Interviewer: The target is an Arm DNA-binding domain-containing protein from Bacteroidota.

Its sequence: MKTKISVLFYAKKSKAKNNLQVPVYLRITVNGKRSEFSTGKNVDPSKWNSEISRLKGNSEKARTMNKYFDVLLFRILEIERNLIYQENLLMLLT

The starting minibinder: MKEKLKEKIKAKLLTKGKKGIERKEKFLKFVVEKDPDLADVAEDFLELLEELKKSKDSVRYKIYSVVLDYNVGSMIDELSEKNLEEFLKEIE

Here is the predicted structure of the unmutated complex.
Amino acid sequence: MKTKISVLFYAKKSKAKNNLQVPVYLRITVNGKRSEFSTGKNVDPSKWNSEISRLKGNSEKARTMNKYFDVLLFRILEIERNLIYQENLLMLLT
Amino acid sequence: MKEKLKEKIKAKLLTKGKKGIERKEKFLKFVVEKDPDLADVAEDFLELLEELKKSKDSVRYKIYSVVLDYNVGSMIDELSEKNLEEFLKEIE
Repeated sequence: MKTKISVLFYAKKSKAKNNLQVPVYLRITVNGKRSEFSTGKNVDPSKWNSEISRLKGNSEKARTMNKYFDVLLFRILEIERNLIYQENLLMLLT
Repeated sequence: MKEKLKEKIKAKLLTKGKKGIERKEKFLKFVVEKDPDLADVAEDFLELLEELKKSKDSVRYKIYSVVLDYNVGSMIDELSEKNLEEFLKEIE
């Protein structure tokens, strides 16, 4: 059994706010099965780079919000690393 | 003093298990009521908390818990001392 976690931040344009801000959603895929939910962050879609899933530019606002995404990604990937370690340990014992 | 208050609240809310979930829910509802700037964000995380409660997949549960805890911690850092004191009284 091999656990695989994929993470995508995307601007969900179908949920645009009255001020034309678009909420950023987090999509996770765990072993091929998708789930998604709001991150609570809203962005100007013209400043969102969908190829890297981050805000464009180097303004303090962009850097702060991109740091939020970086930290969250890191913490989610820690879960994957720990699962891989446990799976490898189980293979050794069997 | 204010940093001690934040740390005390974080210790109570970021506890694992049912008690931690109940405290996080109470906190998010408090934020919806008391902080207009954070109310919409708190509502989004109430929805995530409901998905966490429904989760039967331990991997998804861990992911939702990480996302929730990080954002609850961020909200605690953003709240006024007055609101933090008021919330602490509600949970003690």

Designer: Every structure and every effect on binding here is a computed prediction, not a measurement.

Interviewer: The first step swaps M1→G, K54→N and Y70→F in the binder. Of these, only Y70 touches the target, at Y68, V71 and R75. What happens?

Designer: The modelled interaction gets weaker, so the starting design remains the current lead. F70, lacking the hydroxyl, trades target R75 for L72, and binder V59 leaves target I5 and V30. G1 and N54 make no lasting contact, but their effects can't be separated from that of F70.

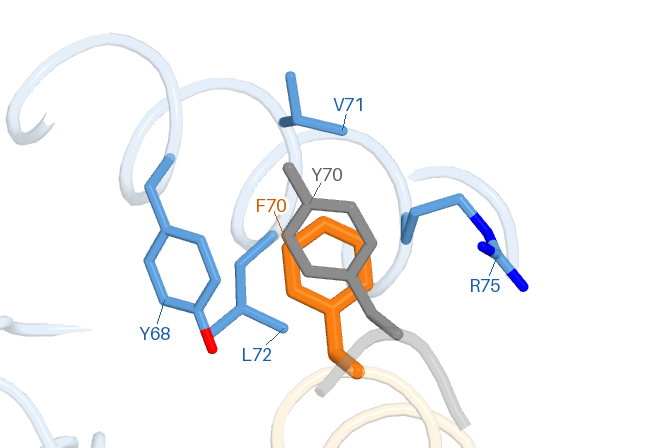
Y70→F beside target Y68, V71, L72 and R75, with the old side chain gray, the new one orange and target residues blue. Here and below, any dashes link polar atoms that lie close in one sampled model; the description keeps to bonds found in a majority of the models.

Interviewer: What about F45→S, L48→V and K62→V? The old residues rest on target T39, F37 and I79, respectively.

Designer: A large predicted loss. Both valines keep their partners, but S45 has no steady contact, and binder D44 loses its hydrogen bond to target S38. Serine is probably too small to fill the ring's place.

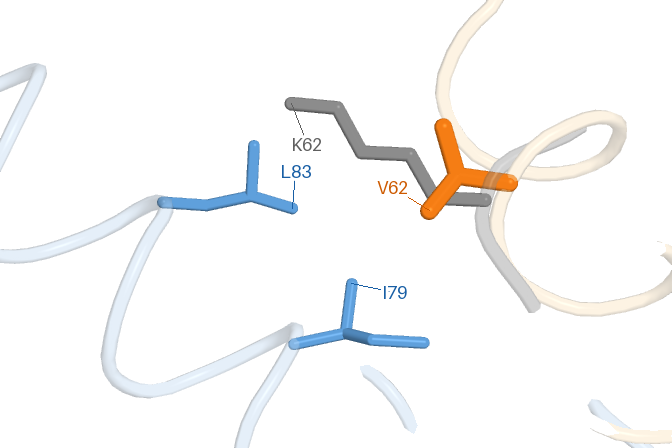
K62→V with target I79 and L83.

Interviewer: Next come V41→H, D44→T and K62→F. V41 lies on target G40, D44 hydrogen-bonds to target S38, and K62 meets target I79.

Designer: This is predicted to weaken binding. All three keep their neighbors, but T44 touches target S38 without the hydrogen bond. Losing the carboxylate as an acceptor may contribute, and the two new rings find no extra partners.

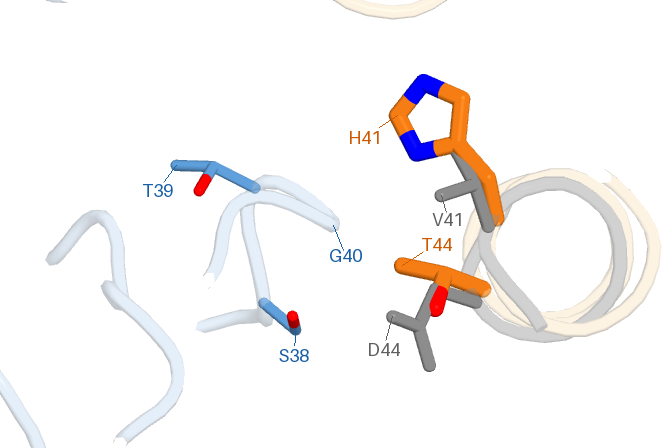
D44→T and V41→H near target S38, T39 and G40.

Interviewer: And D44→S, D57→A and I63→V? D44 bonds to target S38, D57 grazes target V30, and I63 sits among target I5, I28, I76 and I79.

Designer: The modelled interaction weakens. S44 bonds to the backbone of target S38, A57 has no stable contact, and V63 keeps only target I28 and I79. Binder V67 also leaves target F37, and binder R60 loses its bond to the backbone of target K33. The combination seems to loosen the hydrophobic center.

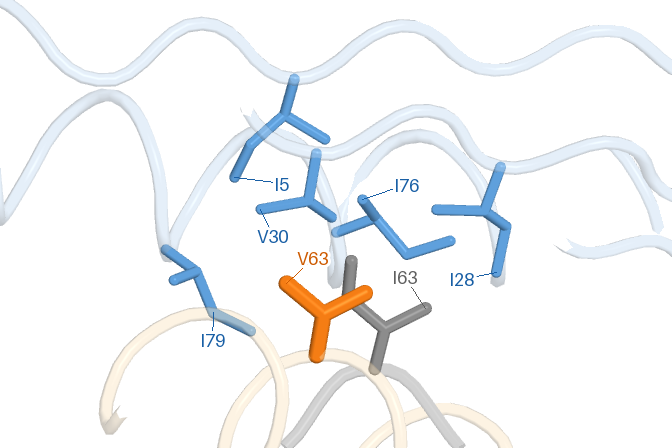
I63→V among target I5, I28, V30, I76 and I79.

Interviewer: Now I63→A, Y64→F and N71→D, all on binder helix 4. I63 fills that isoleucine cluster, Y64 bonds to target S35 and leans on F37, and N71 bonds to target Y68.

Designer: Predicted binding is much weaker. A63 only brushes the cluster. F64 keeps target F37 but cannot bond to S35, while D71 retains its bond with less packing. Binder D44 also leaves target S38. A likely cost is the gap that alanine leaves among the target's nonpolar side chains.

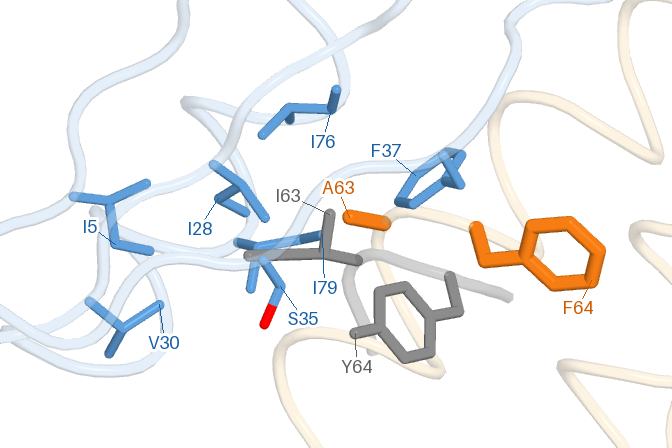
I63→A and Y64→F with target I28, S35, F37, I76 and I79.

Interviewer: How do D44→L, L48→V and V67→L fare? D44 bonds to target S38, L48 touches target F37, and V67 touches target F37 and L72.

Designer: They give a predicted loss, and the binder docks differently. L44 now meets target N82 and L83, V48 meets target I79, and L67 meets target I5, I28 and I79. Replacing a polar contact with a greasy side chain may encourage this other placement.

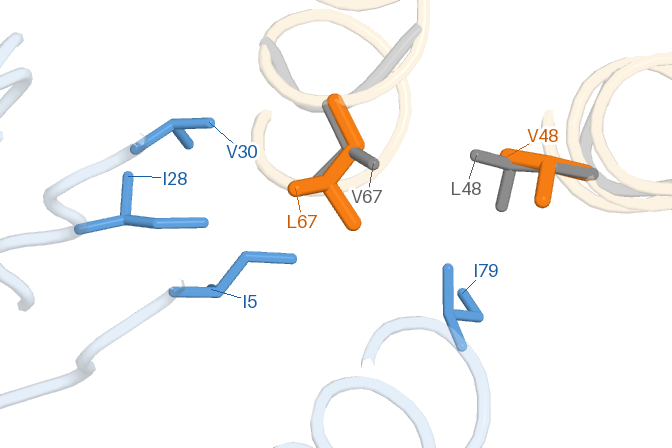
V67→L and L48→V near target I5, I28, V30 and I79, with the old binder laid onto the new pose.

Interviewer: Take K62→E, V66→Q and Y70→W. K62 contacts target I79, V66 contacts target R75 and I79, and Y70 covers target Y68, V71 and R75.

Designer: The modelled interaction gets far weaker. W70 adds target L72 and E62 keeps target I79, while Q66 loses target R75. The contacts don't explain so large a drop, though glutamine may be too polar for a spot against isoleucine.

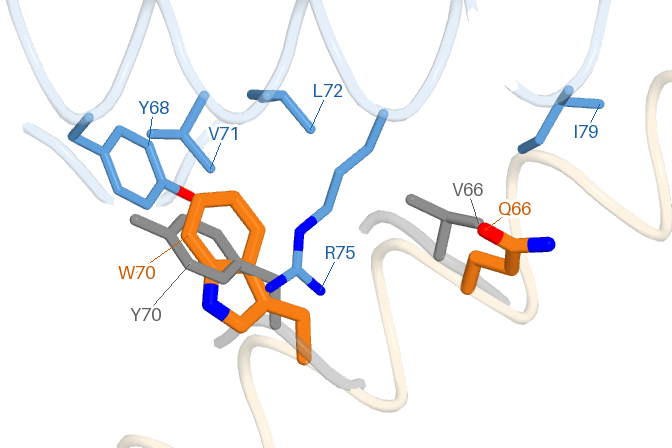
Y70→W and V66→Q against target Y68, V71, L72, R75 and I79.

Interviewer: What of D44→P, F45→Y and Y70→R? D44 and F45 meet target S38 and T39, and Y70 lies along the target helix from Y68 to R75.

Designer: The predicted loss is large. P44 has no lasting contact, although Y45 bonds to the backbone of target S38. R70 trades target R75 for L72. Proline may disturb binder helix 3, and arginine may be repelled by target R75.

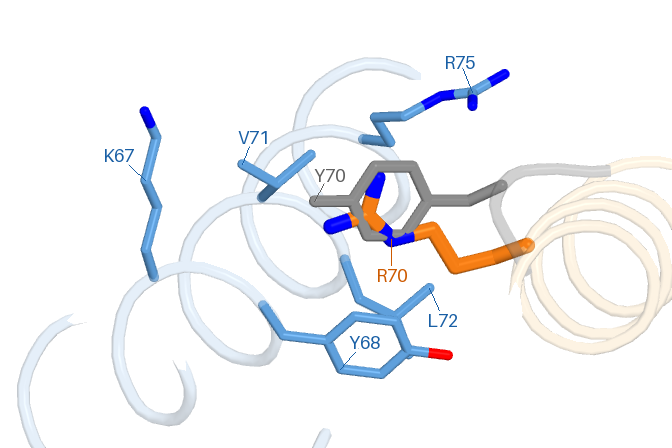
Y70→R with target K67, Y68, V71, L72 and R75.

Interviewer: Then V41→H, L48→F and Y70→Q, where the old residues touch target G40, target F37 and that same helix?

Designer: They are predicted to weaken binding greatly. H41 and F48 keep their partners. Q70 bonds to target R75 and the backbone of Y68 but leaves V71, and binder D44 loses its bond to target S38. New hydrogen bonds may not repay the loss of a ring, since polar groups must give up water to form them.

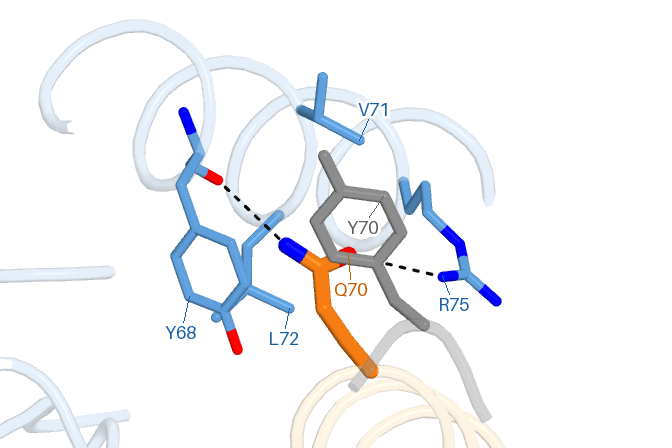
Y70→Q beside target Y68, V71, L72 and R75.

Interviewer: Consider V41→L, D44→E and N71→D. V41 touches target G40, while D44 and N71 bond to target S38 and Y68.

Designer: The modelled interaction is much weaker. L41 and D71 keep their partners, but E44 merely skims target Y25 and S38. Binder F45, V67 and Y70 lose target T39, L72 and R75, respectively. Glutamate preserves the charge, but its extra length may misplace the carboxylate.

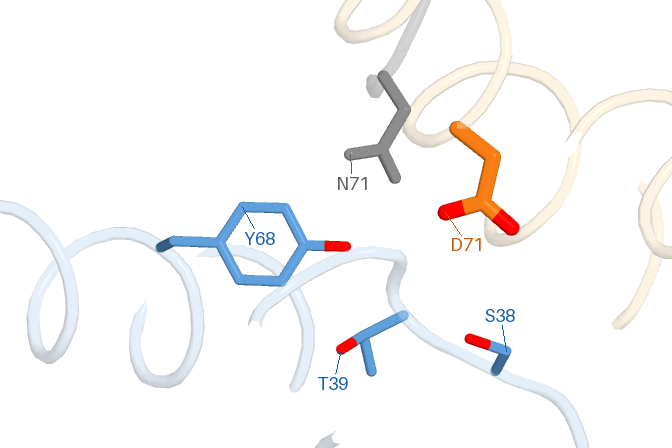
N71→D near target S38, T39 and Y68.

Interviewer: What follows from F45→Y, I63→F and N71→R? The originals contact target T39, the isoleucine cluster and target Y68.

Designer: A large predicted loss. The binder has no reliable placement, so there are no contacts to interpret. All three side chains grow, which makes crowding one possibility.

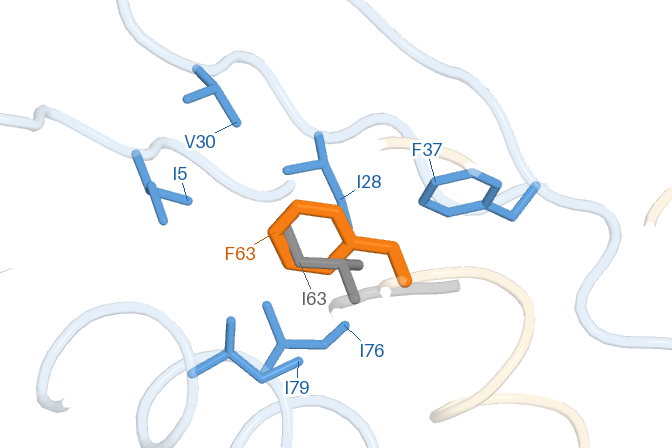
I63→F with target I5, I28, V30, F37, I76 and I79.

Interviewer: Next are S55→E, I63→V and Y70→F. S55 is in a loop with no steady contact, I63 is in the cluster, and Y70 covers target Y68, V71 and R75.

Designer: The modelled interaction gets stronger, and all three swaps enter the current lead. V63 keeps target I28, I76 and I79. F70 spans target Y68, V71, L72 and R75, and its backbone bonds to that tyrosine. E55 has no steady partner. The ring's broader coverage may help, but Y70→F and I63→V each appear in an earlier losing step, so context seems to matter.

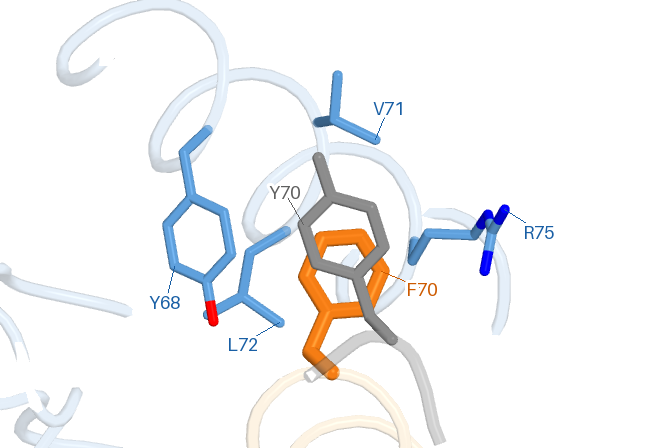
Y70→F against target Y68, V71, L72 and R75.

Interviewer: On that lead, what about F45→Q, L48→F and E78→Q? F45 rests on target T39 and G40, L48 on target F37, and E78 forms a salt bridge with target K41.

Designer: Predicted binding weakens sharply. Q45 bonds to the backbone of target S38 but loses the ring's packing. F48 stays on target F37, and Q78 hardly reaches target K41. Removing the ring and the charge pair could both be costly.

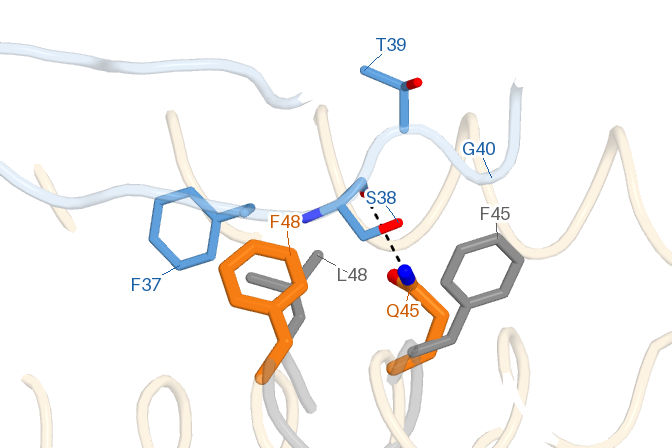
F45→Q and L48→F along target F37, S38, T39 and G40.

Interviewer: And L48→T, V66→I and N71→Q? L48 touches target F37, V66 now touches only target R75, and N71 just grazes target S38, T39 and Y68.

Designer: A predicted gain, and these three join the current lead. T48 keeps target F37, I66 reaches target R75, I76 and I79, and Q71 bonds to the backbone of target S38. Binder V67 also picks up target F37. One extra carbon at each of positions 66 and 71 plausibly closes small gaps, though neither swap is isolated.

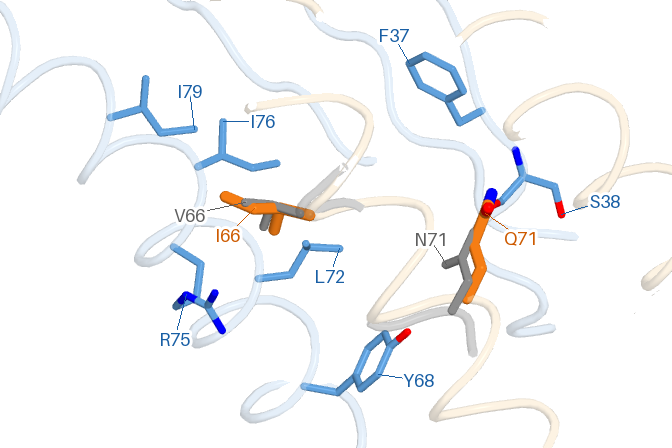
V66→I and N71→Q with target F37, S38, Y68, R75, I76 and I79.

Interviewer: Now F45→L, V59→T and R60→A. F45 covers target S38 through G40, V59 touches target L83, and R60 lies on target V30 and K33, close to the lysine's positive charge.

Designer: The modelled interaction gets much weaker. L45 scarcely meets target S38, T59 and A60 contact only target V30, and binder V63 and I66 both lose target I76. Lost packing apparently outweighs any relief from charge repulsion.

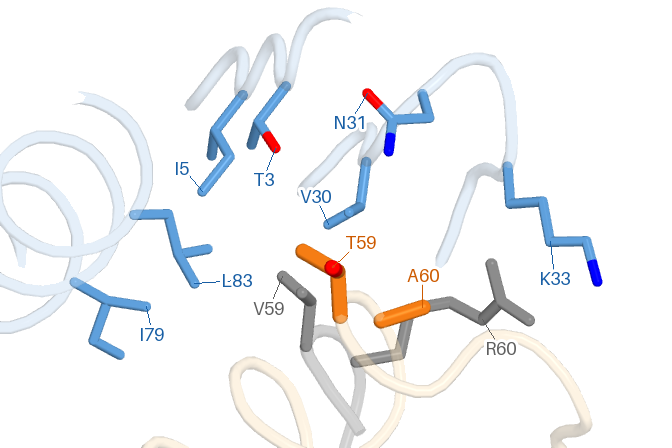
V59→T and R60→A near target I5, V30, K33 and L83.

Interviewer: How about D40→V, E51→M and Y64→F? D40 makes a salt bridge to target K17, E51 brushes target S35 and F37, and Y64 lies on both, bonding to the serine.

Designer: Predicted binding is essentially unchanged, and the current lead stays. V40 loses the bridge, and F64 keeps its packing without the bond. M51 settles on target F37, while binder R60 bonds to target S35 and the backbone of K33. These gains may offset the losses, or the lost bonds may matter little.

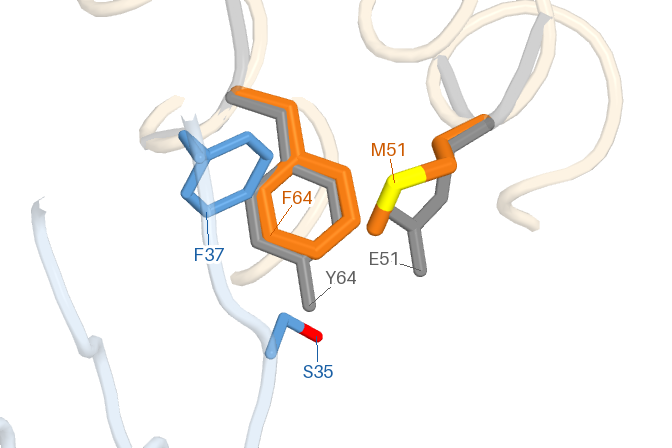
Y64→F and E51→M beside target S35 and F37.

Interviewer: What do V63→Q, F70→N and E78→R do? V63 sits against target I28, I76 and I79, F70 spans the target helix, and E78 now only skims target G40.

Designer: They bring a large predicted loss, with no trustworthy docking arrangement. A reasonable inference is that small amides cannot replace two central hydrophobic side chains, though the charge reversal may contribute.

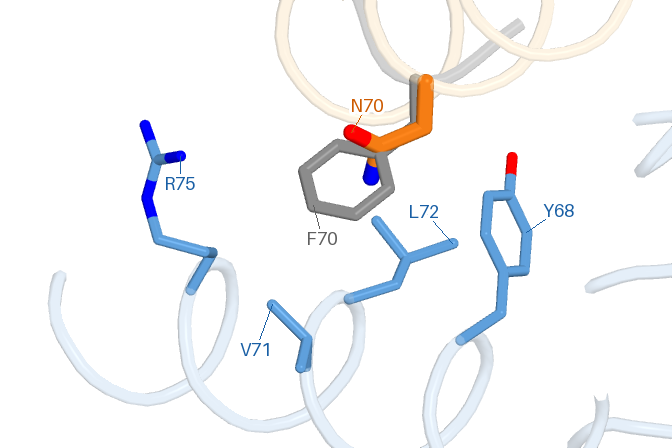
F70→N near target Y68, V71, L72 and R75, with the variant laid onto the earlier design's pose.

Interviewer: Take E51→L, K62→H and Q71→E. E51 lightly touches target S35 and F37, K62 grazes target I79, and Q71 bonds to the backbone of target S38.

Designer: This is predicted to weaken binding. L51 and H62 sit more firmly on target F37 and I79, but E71 loses the bond and binder I66 leaves target I76. If glutamine donates to a backbone carbonyl there, charged glutamate could not do the same.

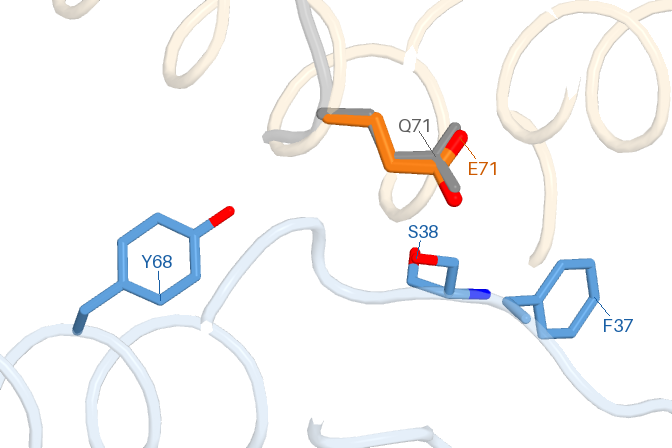
Q71→E with target F37, S38 and Y68.

Interviewer: And F45→V, R60→H and Q71→E? F45 covers target S38 through G40, R60 rests on target V30 and K33, and Q71 has that backbone bond.

Designer: The modelled interaction becomes far weaker. H60 keeps both partners and bonds to the backbone of target K33, but V45 hardly reaches target G40, and E71 touches target T39 without a bond. Binder D44 and E78 gain salt bridges to target K17 and K41, which seem a poor exchange for the ring and the amide.

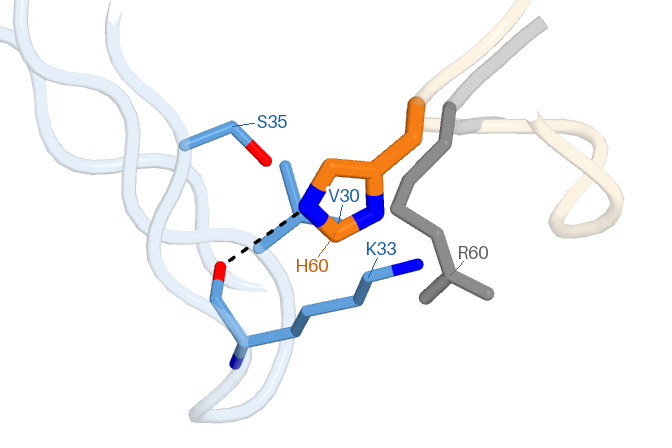
R60→H beside target V30, K33 and S35.

Interviewer: Which design comes out best overall?

Designer: The one carrying S55→E, I63→V and Y70→F, followed by L48→T, V66→I and N71→Q. Its predicted binding is far stronger than at the start, and its interface is modelled with confidence.

Its sequence: MKEKLKEKIKAKLLTKGKKGIERKEKFLKFVVEKDPDLADVAEDFLETLEELKKEKDSVRYKVYSIVLDFQVGSMIDELSEKNLEEFLKEIE

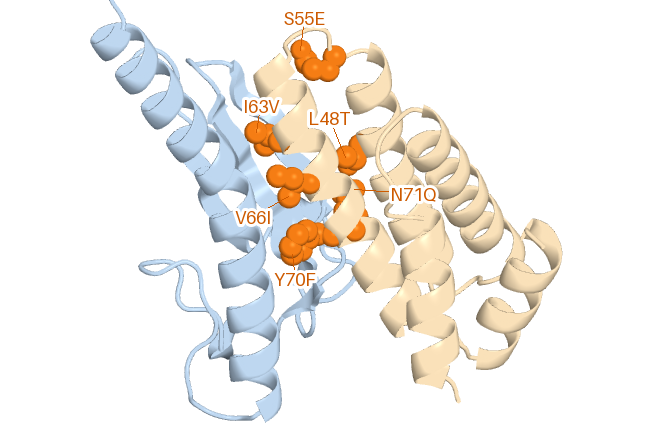
The whole final complex, with the target pale blue, the binder pale orange and side chains that differ from the start as orange spheres.

Interviewer: What does this target want from a binder?

Designer: The swaps come in groups, so single-position preferences are inferences. The predictions favor a hydrophobic face on binder helix 4. That means a branched side chain at 63 against target I28, I76 and I79, isoleucine at 66 against target R75, I76 and I79, and phenylalanine at 70 across target Y68, V71, L72 and R75. Binder V59 meets target L83, V67 meets target L26 and F37, and a ring at 64 covers target S35 and F37, its hydroxyl apparently optional.

On helix 3, they favor phenylalanine at 45 over target S38 through G40: every step replacing it gives a large predicted loss. Threonine at 48 seems enough against target F37. Around this core, they favor glutamine at 71 for the backbone of target S38, and keep arginine at 60 along target V30 and K33. In the final model, binder E55 also pairs with that lysine.

The predictions disfavor combinations that put polar residues at 63, 66 or 70, a tiny or bulky one at 63, or an acid at 71. Extra hydrogen bonds and salt bridges are not expected to make up for lost hydrophobic packing.